The starting design is a nanobody directed at a bacterial YdhG-like domain-containing protein.

Target: MPRPTTIAEYLQAAPREGQPHLRRLYALLKRVAPNAQEAIKWGNPFFVEPRFVFAFSAHKAHVNFVPSAASLAAFGEELKSYRTTQNMLQLPYDQPLPEDLIRRIAEHCVQTVSEREDAGFW

Starting nanobody: EVQLVESGGGLVQPGGSLRLSCVGSGRSLSLLQLGWYRQAPGQEPEFLARINIFDEIDYADSVKGRFTISRDLAKSTVYLQMDYLKPEDTAVYYCNAEDPLGTINAWGQGTQVTVSS

The two are predicted to dock like this:
Amino acid sequence: MPRPTTIAEYLQAAPREGQPHLRRLYALLKRVAPNAQEAIKWGNPFFVEPRFVFAFSAHKAHVNFVPSAASLAAFGEELKSYRTTQNMLQLPYDQPLPEDLIRRIAEHCVQTVSEREDAGFW
Amino acid sequence: EVQLVESGGGLVQPGGSLRLSCVGSGRSLSLLQLGWYRQAPGQEPEFLARINIFDEIDYADSVKGRFTISRDLAKSTVYLQMDYLKPEDTAVYYCNAEDPLGTINAWGQGTQVTVSS
């Protein structure tokens, strides 16, 4: 199977165990950023408007949600009960997707994209 | 723009270990794909390892199992741990940082690694 070129193709190729979470996440992010350009970069979904808004990656047992660094930091207290890496929120497929928390983080990403001081993609 | 400076190279005996560091400045490394390459005299550059913003890691077959890439974004640093070094690992080692659009494609000046018996 060729590598996905759209997020829809990406979701269809993702691990079956994760597809319900991934489809729900995608629908949520698309509703938060309806005008964002969707792209596959480094093999994973990105939302761009015209700069990076957020991205995610599907793994065997979890999905990683990548907001802006500022947005991840802004929700630090609420993220204490979740597994995070240096730049990602990890969302296991065997746990309920925390949709309200993800929506609020994603909205923060959209609302703050124009406030970034550096130029370019980010 | 981002600037990269490698360090940690040197002379080591076969079977030894070195840890290379690459410090970035000018911009955060948090949303860049980071990688290591090497070039020996008279040869084409060789990809060794990369880590993307999703912590997905690729290694060249020639170094898999011996080299480990990692990053510490708080220190703006990417590392290459090199174990069981062989004479054929002798080269100048370069780190690289790249954004998803290719607008940023930064390289360090390189650090020499020499493995000799």

Numbering runs sequentially along each chain and follows no antibody scheme. All structures and binding outcomes are computed, and none has been tested experimentally.

In CDR2, binder F54 lies across target strand residues N44, F46, A55, F56, S57 and V66 and reaches M88, while binder I53 meets target W42 and F46. In CDR3, binder P100 rests against target K41, W42, F46, F121 and W122. CDR1 contacts target W42, F52, D118 and W122, and framework R71 and L73 hold the target loop at Q86 and N87.

The swap I53->T is predicted to be favorable for binding. The smaller, polar CDR2 residue keeps its contact with target W42 and its backbone hydrogen bond to N87 but no longer reaches F46. The binder also loses the R27 salt bridge to target D118 and the L31 hydrogen bond to the target's W122, so the contacts do not explain the gain. This variant becomes the current lead.

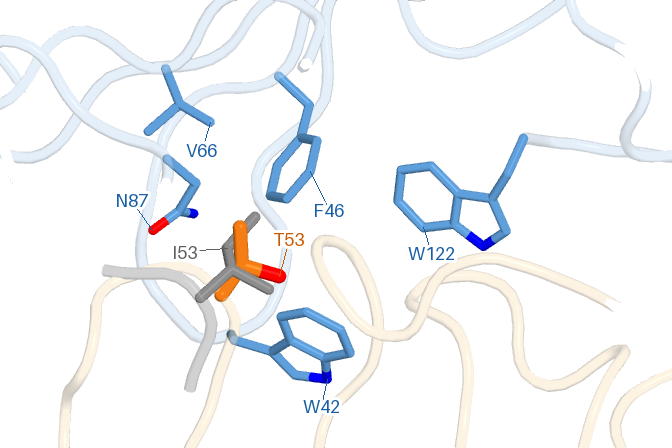
I53->T near target W42, F46 and N87, with the old side chain gray, the new one orange and target residues blue. The close-ups each come from a single predicted structure, whose polar contacts are dashed; the text goes by what most predictions agree on, which may be fewer bonds.

Relative to the current lead, S30->N seems to strongly disfavor complex formation in the model. Serine at this CDR1 position grazes target N87, and asparagine grazes A69 as well. Binder R27 regains its salt bridge, but binder R71 and L73 lose their contacts with target N87, suggesting that the larger residue disturbs the framework's hold on that loop.

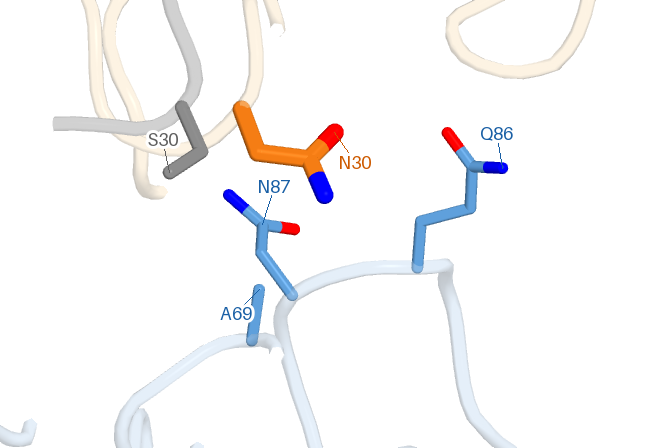
S30->N beside target A69, Q86 and N87.

Predicted affinity after P100->K is sharply reduced. Proline sits among target W42, F46, F121 and W122, whereas the lysine variant cannot be placed reliably. A flexible, positively charged chain probably suits this aromatic patch poorly, especially beside target K41.

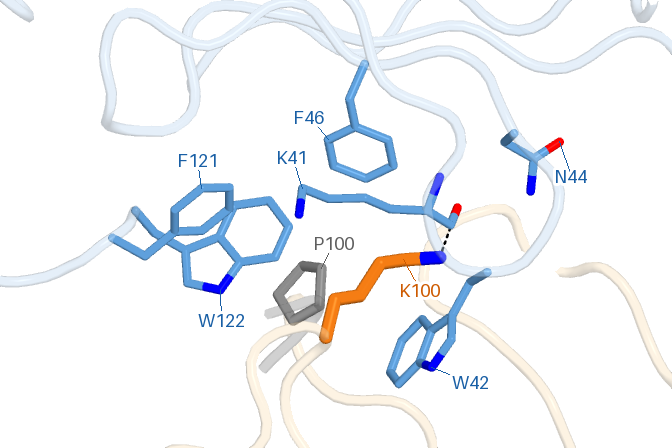
P100->K with target K41, W42, F46, F121 and W122.

For F54->Y, the prediction is much worse binding. Phenylalanine covers the target strands around F46, F56 and V66, but tyrosine leaves the binding mode uncertain. The site may lack either room or a partner for the added hydroxyl.

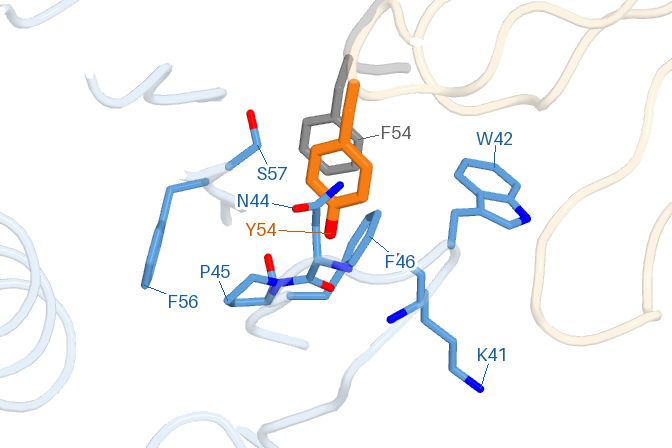
F54->Y laid onto the earlier design's pose, near target N44, F46, F56 and S57.

The P100->Y variant is expected to bind more strongly than the current lead. Tyrosine keeps proline's contacts with target K41, W42 and F46, trades F121 and W122 for F52, and hydrogen bonds to the F52 backbone. A ring that fits among aromatics and also satisfies a backbone group plausibly accounts for the gain. The swap is carried forward.

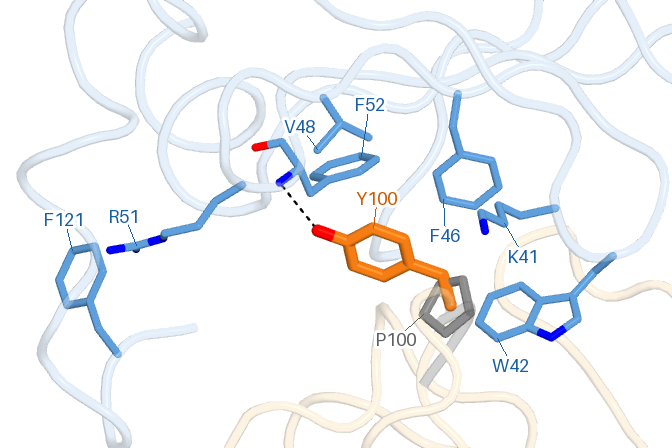
P100->Y among target K41, W42, F46 and F52.

The computed effect of F54->I is strongly unfavorable for binding. Isoleucine retains target N44, F46, A55 and V66 but loses F56 and S57. The nanobody shifts: binder E56 moves its hydrogen bond from target N44 to S57, and binder L31 and D55 leave target F52 and M88. A branched chain apparently cannot fill the space of the flat ring.

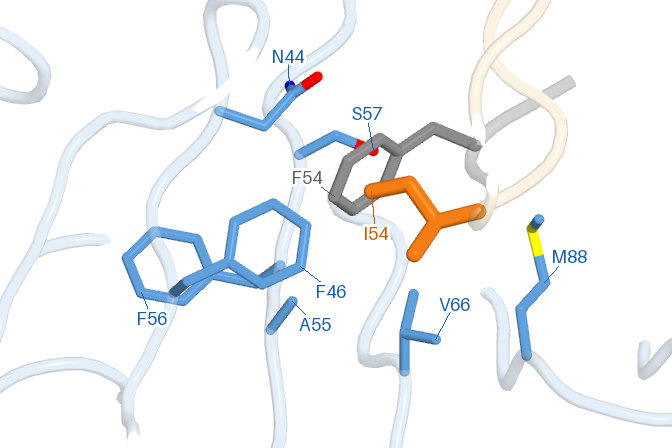
F54->I against target N44, F46, A55, F56, S57 and V66.

Compared with the current lead, L32->F + T103->E + N105->D appears to favor the modelled complex. CDR1 position 32 only brushes target W42 with either side chain, and CDR3 positions 103 and 105 make no lasting target contact before or after. Binder Y100 loses its contact with target K41. Loop shape or added negative charge might matter, but the contacts offer no explanation and no single swap can be credited. All three join the current lead.

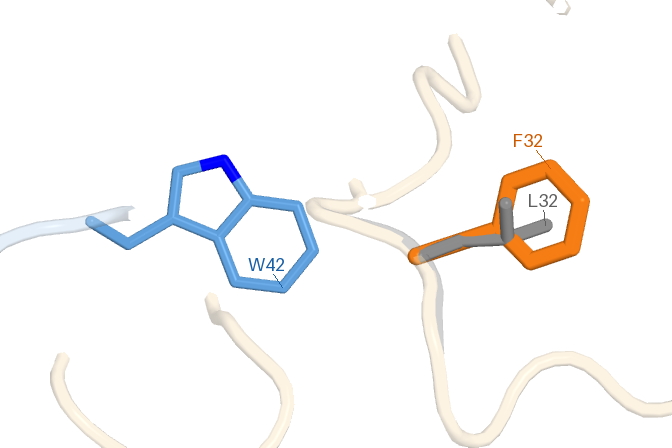
L32->F beside target W42.

After S30->Y + F32->W + D99->Q, computed affinity drops steeply. Binder Y30 replaces a glancing contact with packing against target S68, A69 and N87 and a hydrogen bond to the P67 backbone. Binder positions 32 and 99 stay at the fringe of target W42, with Q99 also grazing K41. The added contacts do not explain the loss, though enlarging binder S30 again accompanies a poor result.

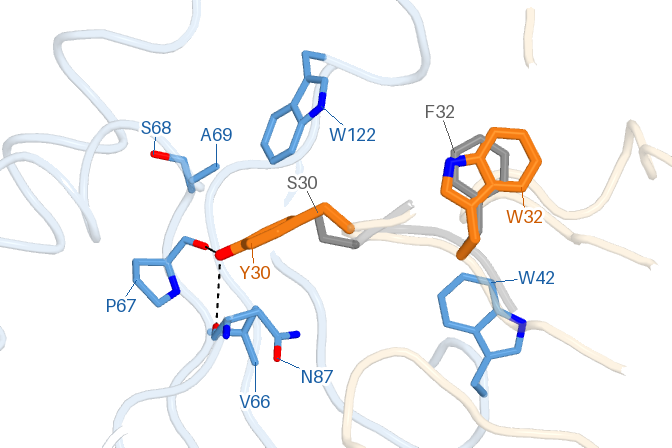
S30->Y and F32->W near target W42, P67, S68, A69 and N87.

In short, N52->H is likely to bind far less well, by prediction. The CDR2 asparagine lies against target W42, and with histidine no dependable complex emerges. The bulkier ring may not fit beside the tryptophan.

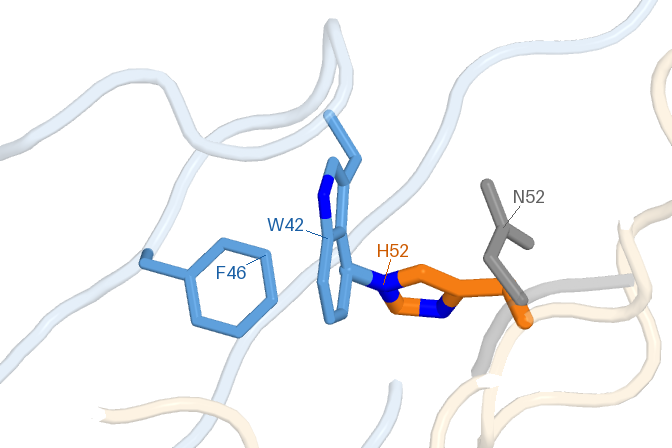
N52->H near target W42 and F46.

The S28->T + T53->I + E103->T variant is expected to bind more weakly than the current lead. Binder positions 28 and 103 have no stable target contact in either form, while I53 restores the contact with target F46. The decline agrees with the earlier preference for threonine at 53, but this variant cannot separate the swaps.

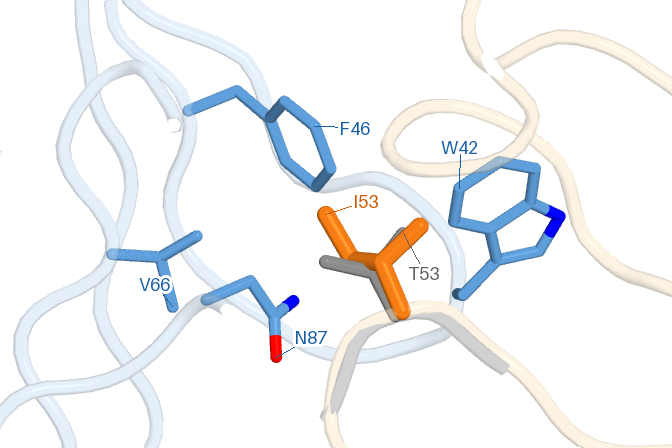
T53->I with target W42, F46 and N87.

The combination L31->W + Q33->V + Y100->I is predicted to be highly unfavorable. In CDR1, W31 extends beyond leucine's contact with target F52 to F46, V66 and P67, and V33 meets target W42 as glutamine did. Binder I100 touches target K41, W42 and F46 but gives up both the packing and the hydrogen bond with F52. That loss is a plausible cause, although the CDR1 swaps may contribute.

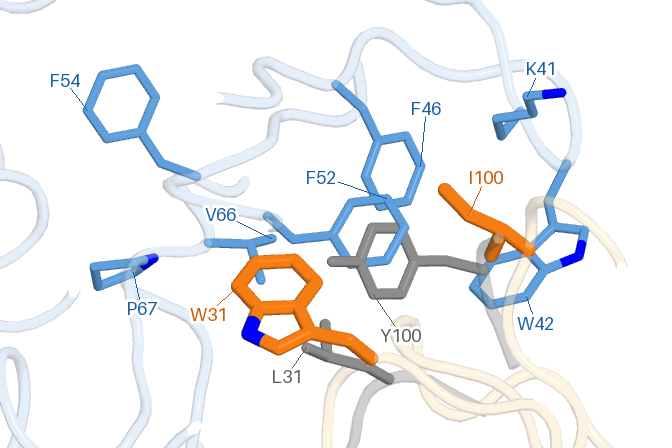
Y100->I and L31->W among target W42, F46, F52, V66 and P67.

Against the current lead, D55->Q + E56->L + E103->P seems to disfavor the modelled complex severely. Binder D55 normally touches target M88, binder E56 hydrogen bonds to target N44, and binder E103 has no steady partner. The variant has no trustworthy placement. Leucine cannot make the side-chain hydrogen bond and proline may distort CDR3, but neither effect is isolated.

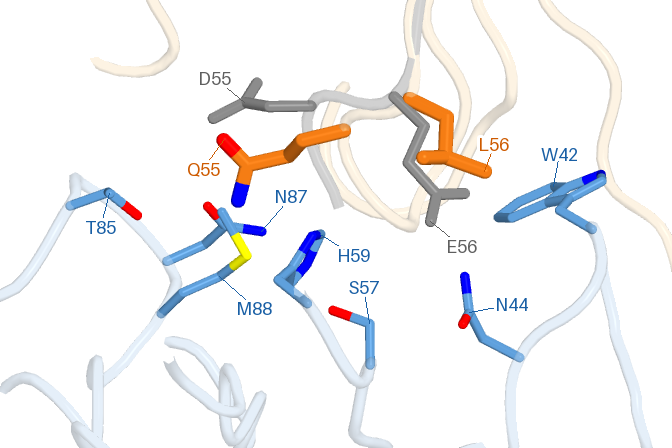
E56->L and D55->Q laid onto the earlier design's pose, near target N44, S57 and M88.

Modelled affinity after L101->Y is reduced. In the current lead this CDR3 leucine has no persistent target contact, whereas tyrosine meets target F121 and hydrogen bonds to the P50 backbone. Neighboring binder Y100, however, turns to target K41 and loses W42 and F52, including its hydrogen bond to the latter. The new contacts appear to cost more valuable ones.

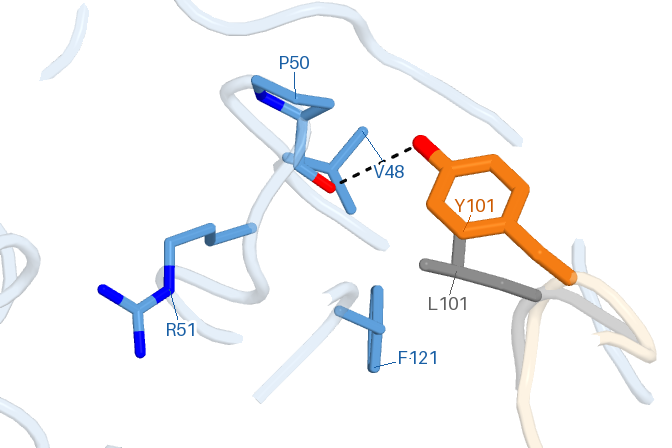
L101->Y near target P50, R51 and F121.

For F54->N, the short answer is much weaker predicted binding. The ring that spans the target strands from N44 to V66 gives way to a small amide, and the model finds no convincing pose. Asparagine probably leaves this largely hydrophobic surface poorly covered.

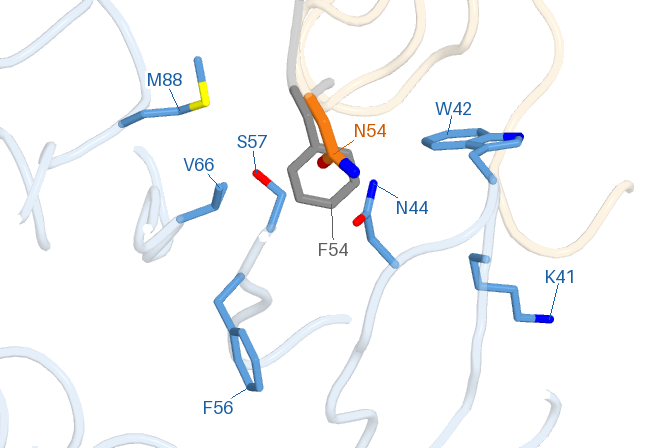
F54->N laid onto the earlier design's pose, near target N44, F56, S57 and V66.

The Y100->D variant is expected to bind far more weakly than the current lead. Tyrosine engages target W42, F46 and F52, while the aspartate variant cannot be positioned with confidence. Since lysine also fares badly here, the aromatic patch appears to reject charge of either sign.

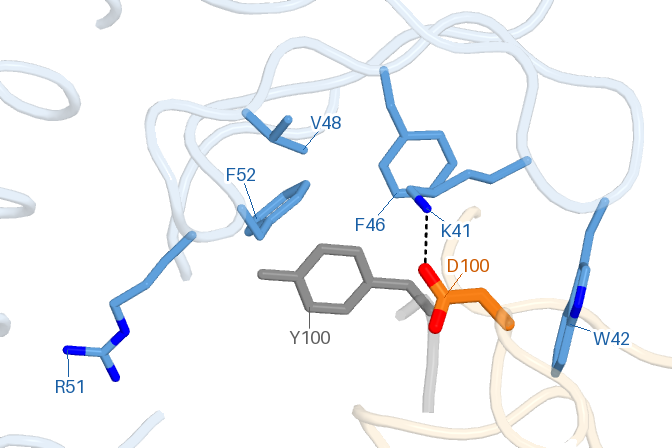
Y100->D with target K41, W42, F46 and F52.

On its own, T53->I is computed to be unfavorable for binding. Isoleucine again adds target F46 to the contacts with W42 and N87, and hydrogen bonding to target Q86 passes from binder D72 to the binder R71 backbone. Threonine is thus preferred in two backgrounds, perhaps because its smaller size lets CDR2 seat better.

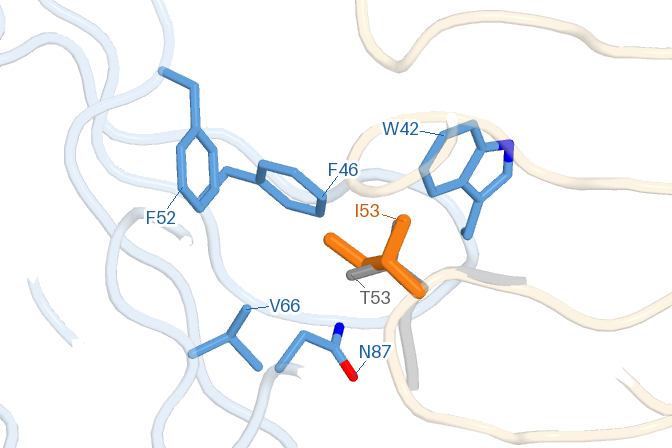
T53->I beside target W42, F46, V66 and N87.

Relative to the current lead, F54->L seems to weaken the predicted complex greatly. Leucine keeps most of the ring's partners but misses target A55. Binder R71 loses its hydrogen bond to target N87, while binder Y100 gains one to target K41. Even a similar hydrophobic residue apparently cannot reproduce the fit of phenylalanine.

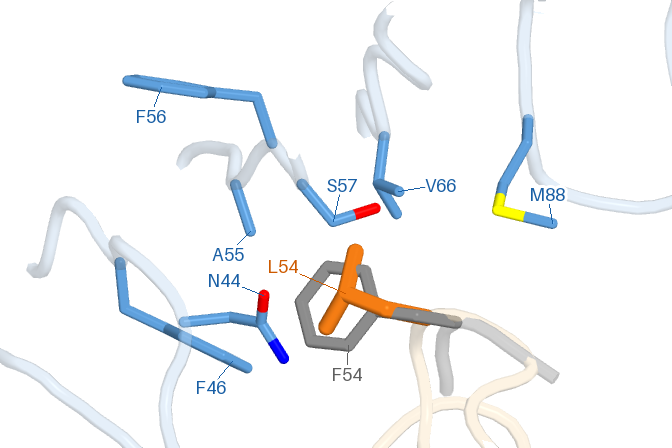
F54->L against target N44, F46, A55, F56, S57 and V66.

The best design overall carries L32->F + I53->T + P100->Y + T103->E + N105->D. It is predicted to bind far better than the starting design, and its interface is modelled with confidence.

Final nanobody: EVQLVESGGGLVQPGGSLRLSCVGSGRSLSLFQLGWYRQAPGQEPEFLARINTFDEIDYADSVKGRFTISRDLAKSTVYLQMDYLKPEDTAVYYCNAEDYLGEIDAWGQGTQVTVSS

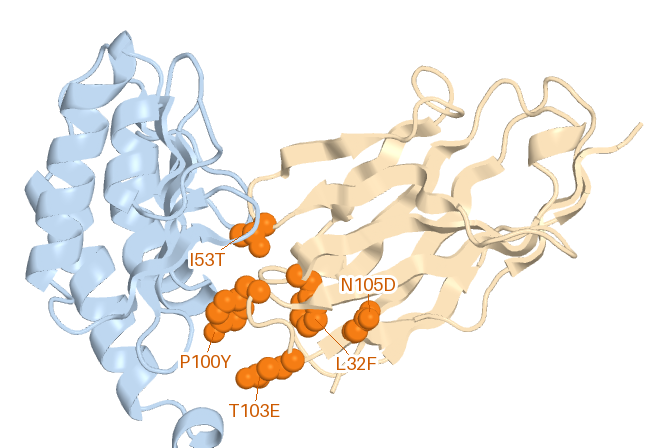
The whole final complex, with the target pale blue, the binder pale orange and side chains that differ from the start as orange spheres.

For this target, the predictions favor two aromatic anchors on the binder. Position 54 needs phenylalanine over the target strands around F46, A55, F56 and V66, with tyrosine, isoleucine, leucine and asparagine all faring much worse. Position 100 does best with tyrosine, which lies among target W42, F46 and F52 and hydrogen bonds to the F52 backbone. Compact, polar N52 and T53 on the binder suit the surface of target W42. The favored design also keeps binder L31 against target F52, binder Q33 against target W42, binder D55 and E56 at target M88 and N44, and framework residues 71 to 73 on the target's Q86 and N87 loop. Binder F32, E103 and D105 are supported only as a set.

The predictions argue against charge at binder position 100, larger side chains at 30, 52 and 53, and a bulky neighbor that displaces Y100. Extra contacts alone do not signal a better design, and they are best avoided when they disturb either anchor or the framework's hold on target N87.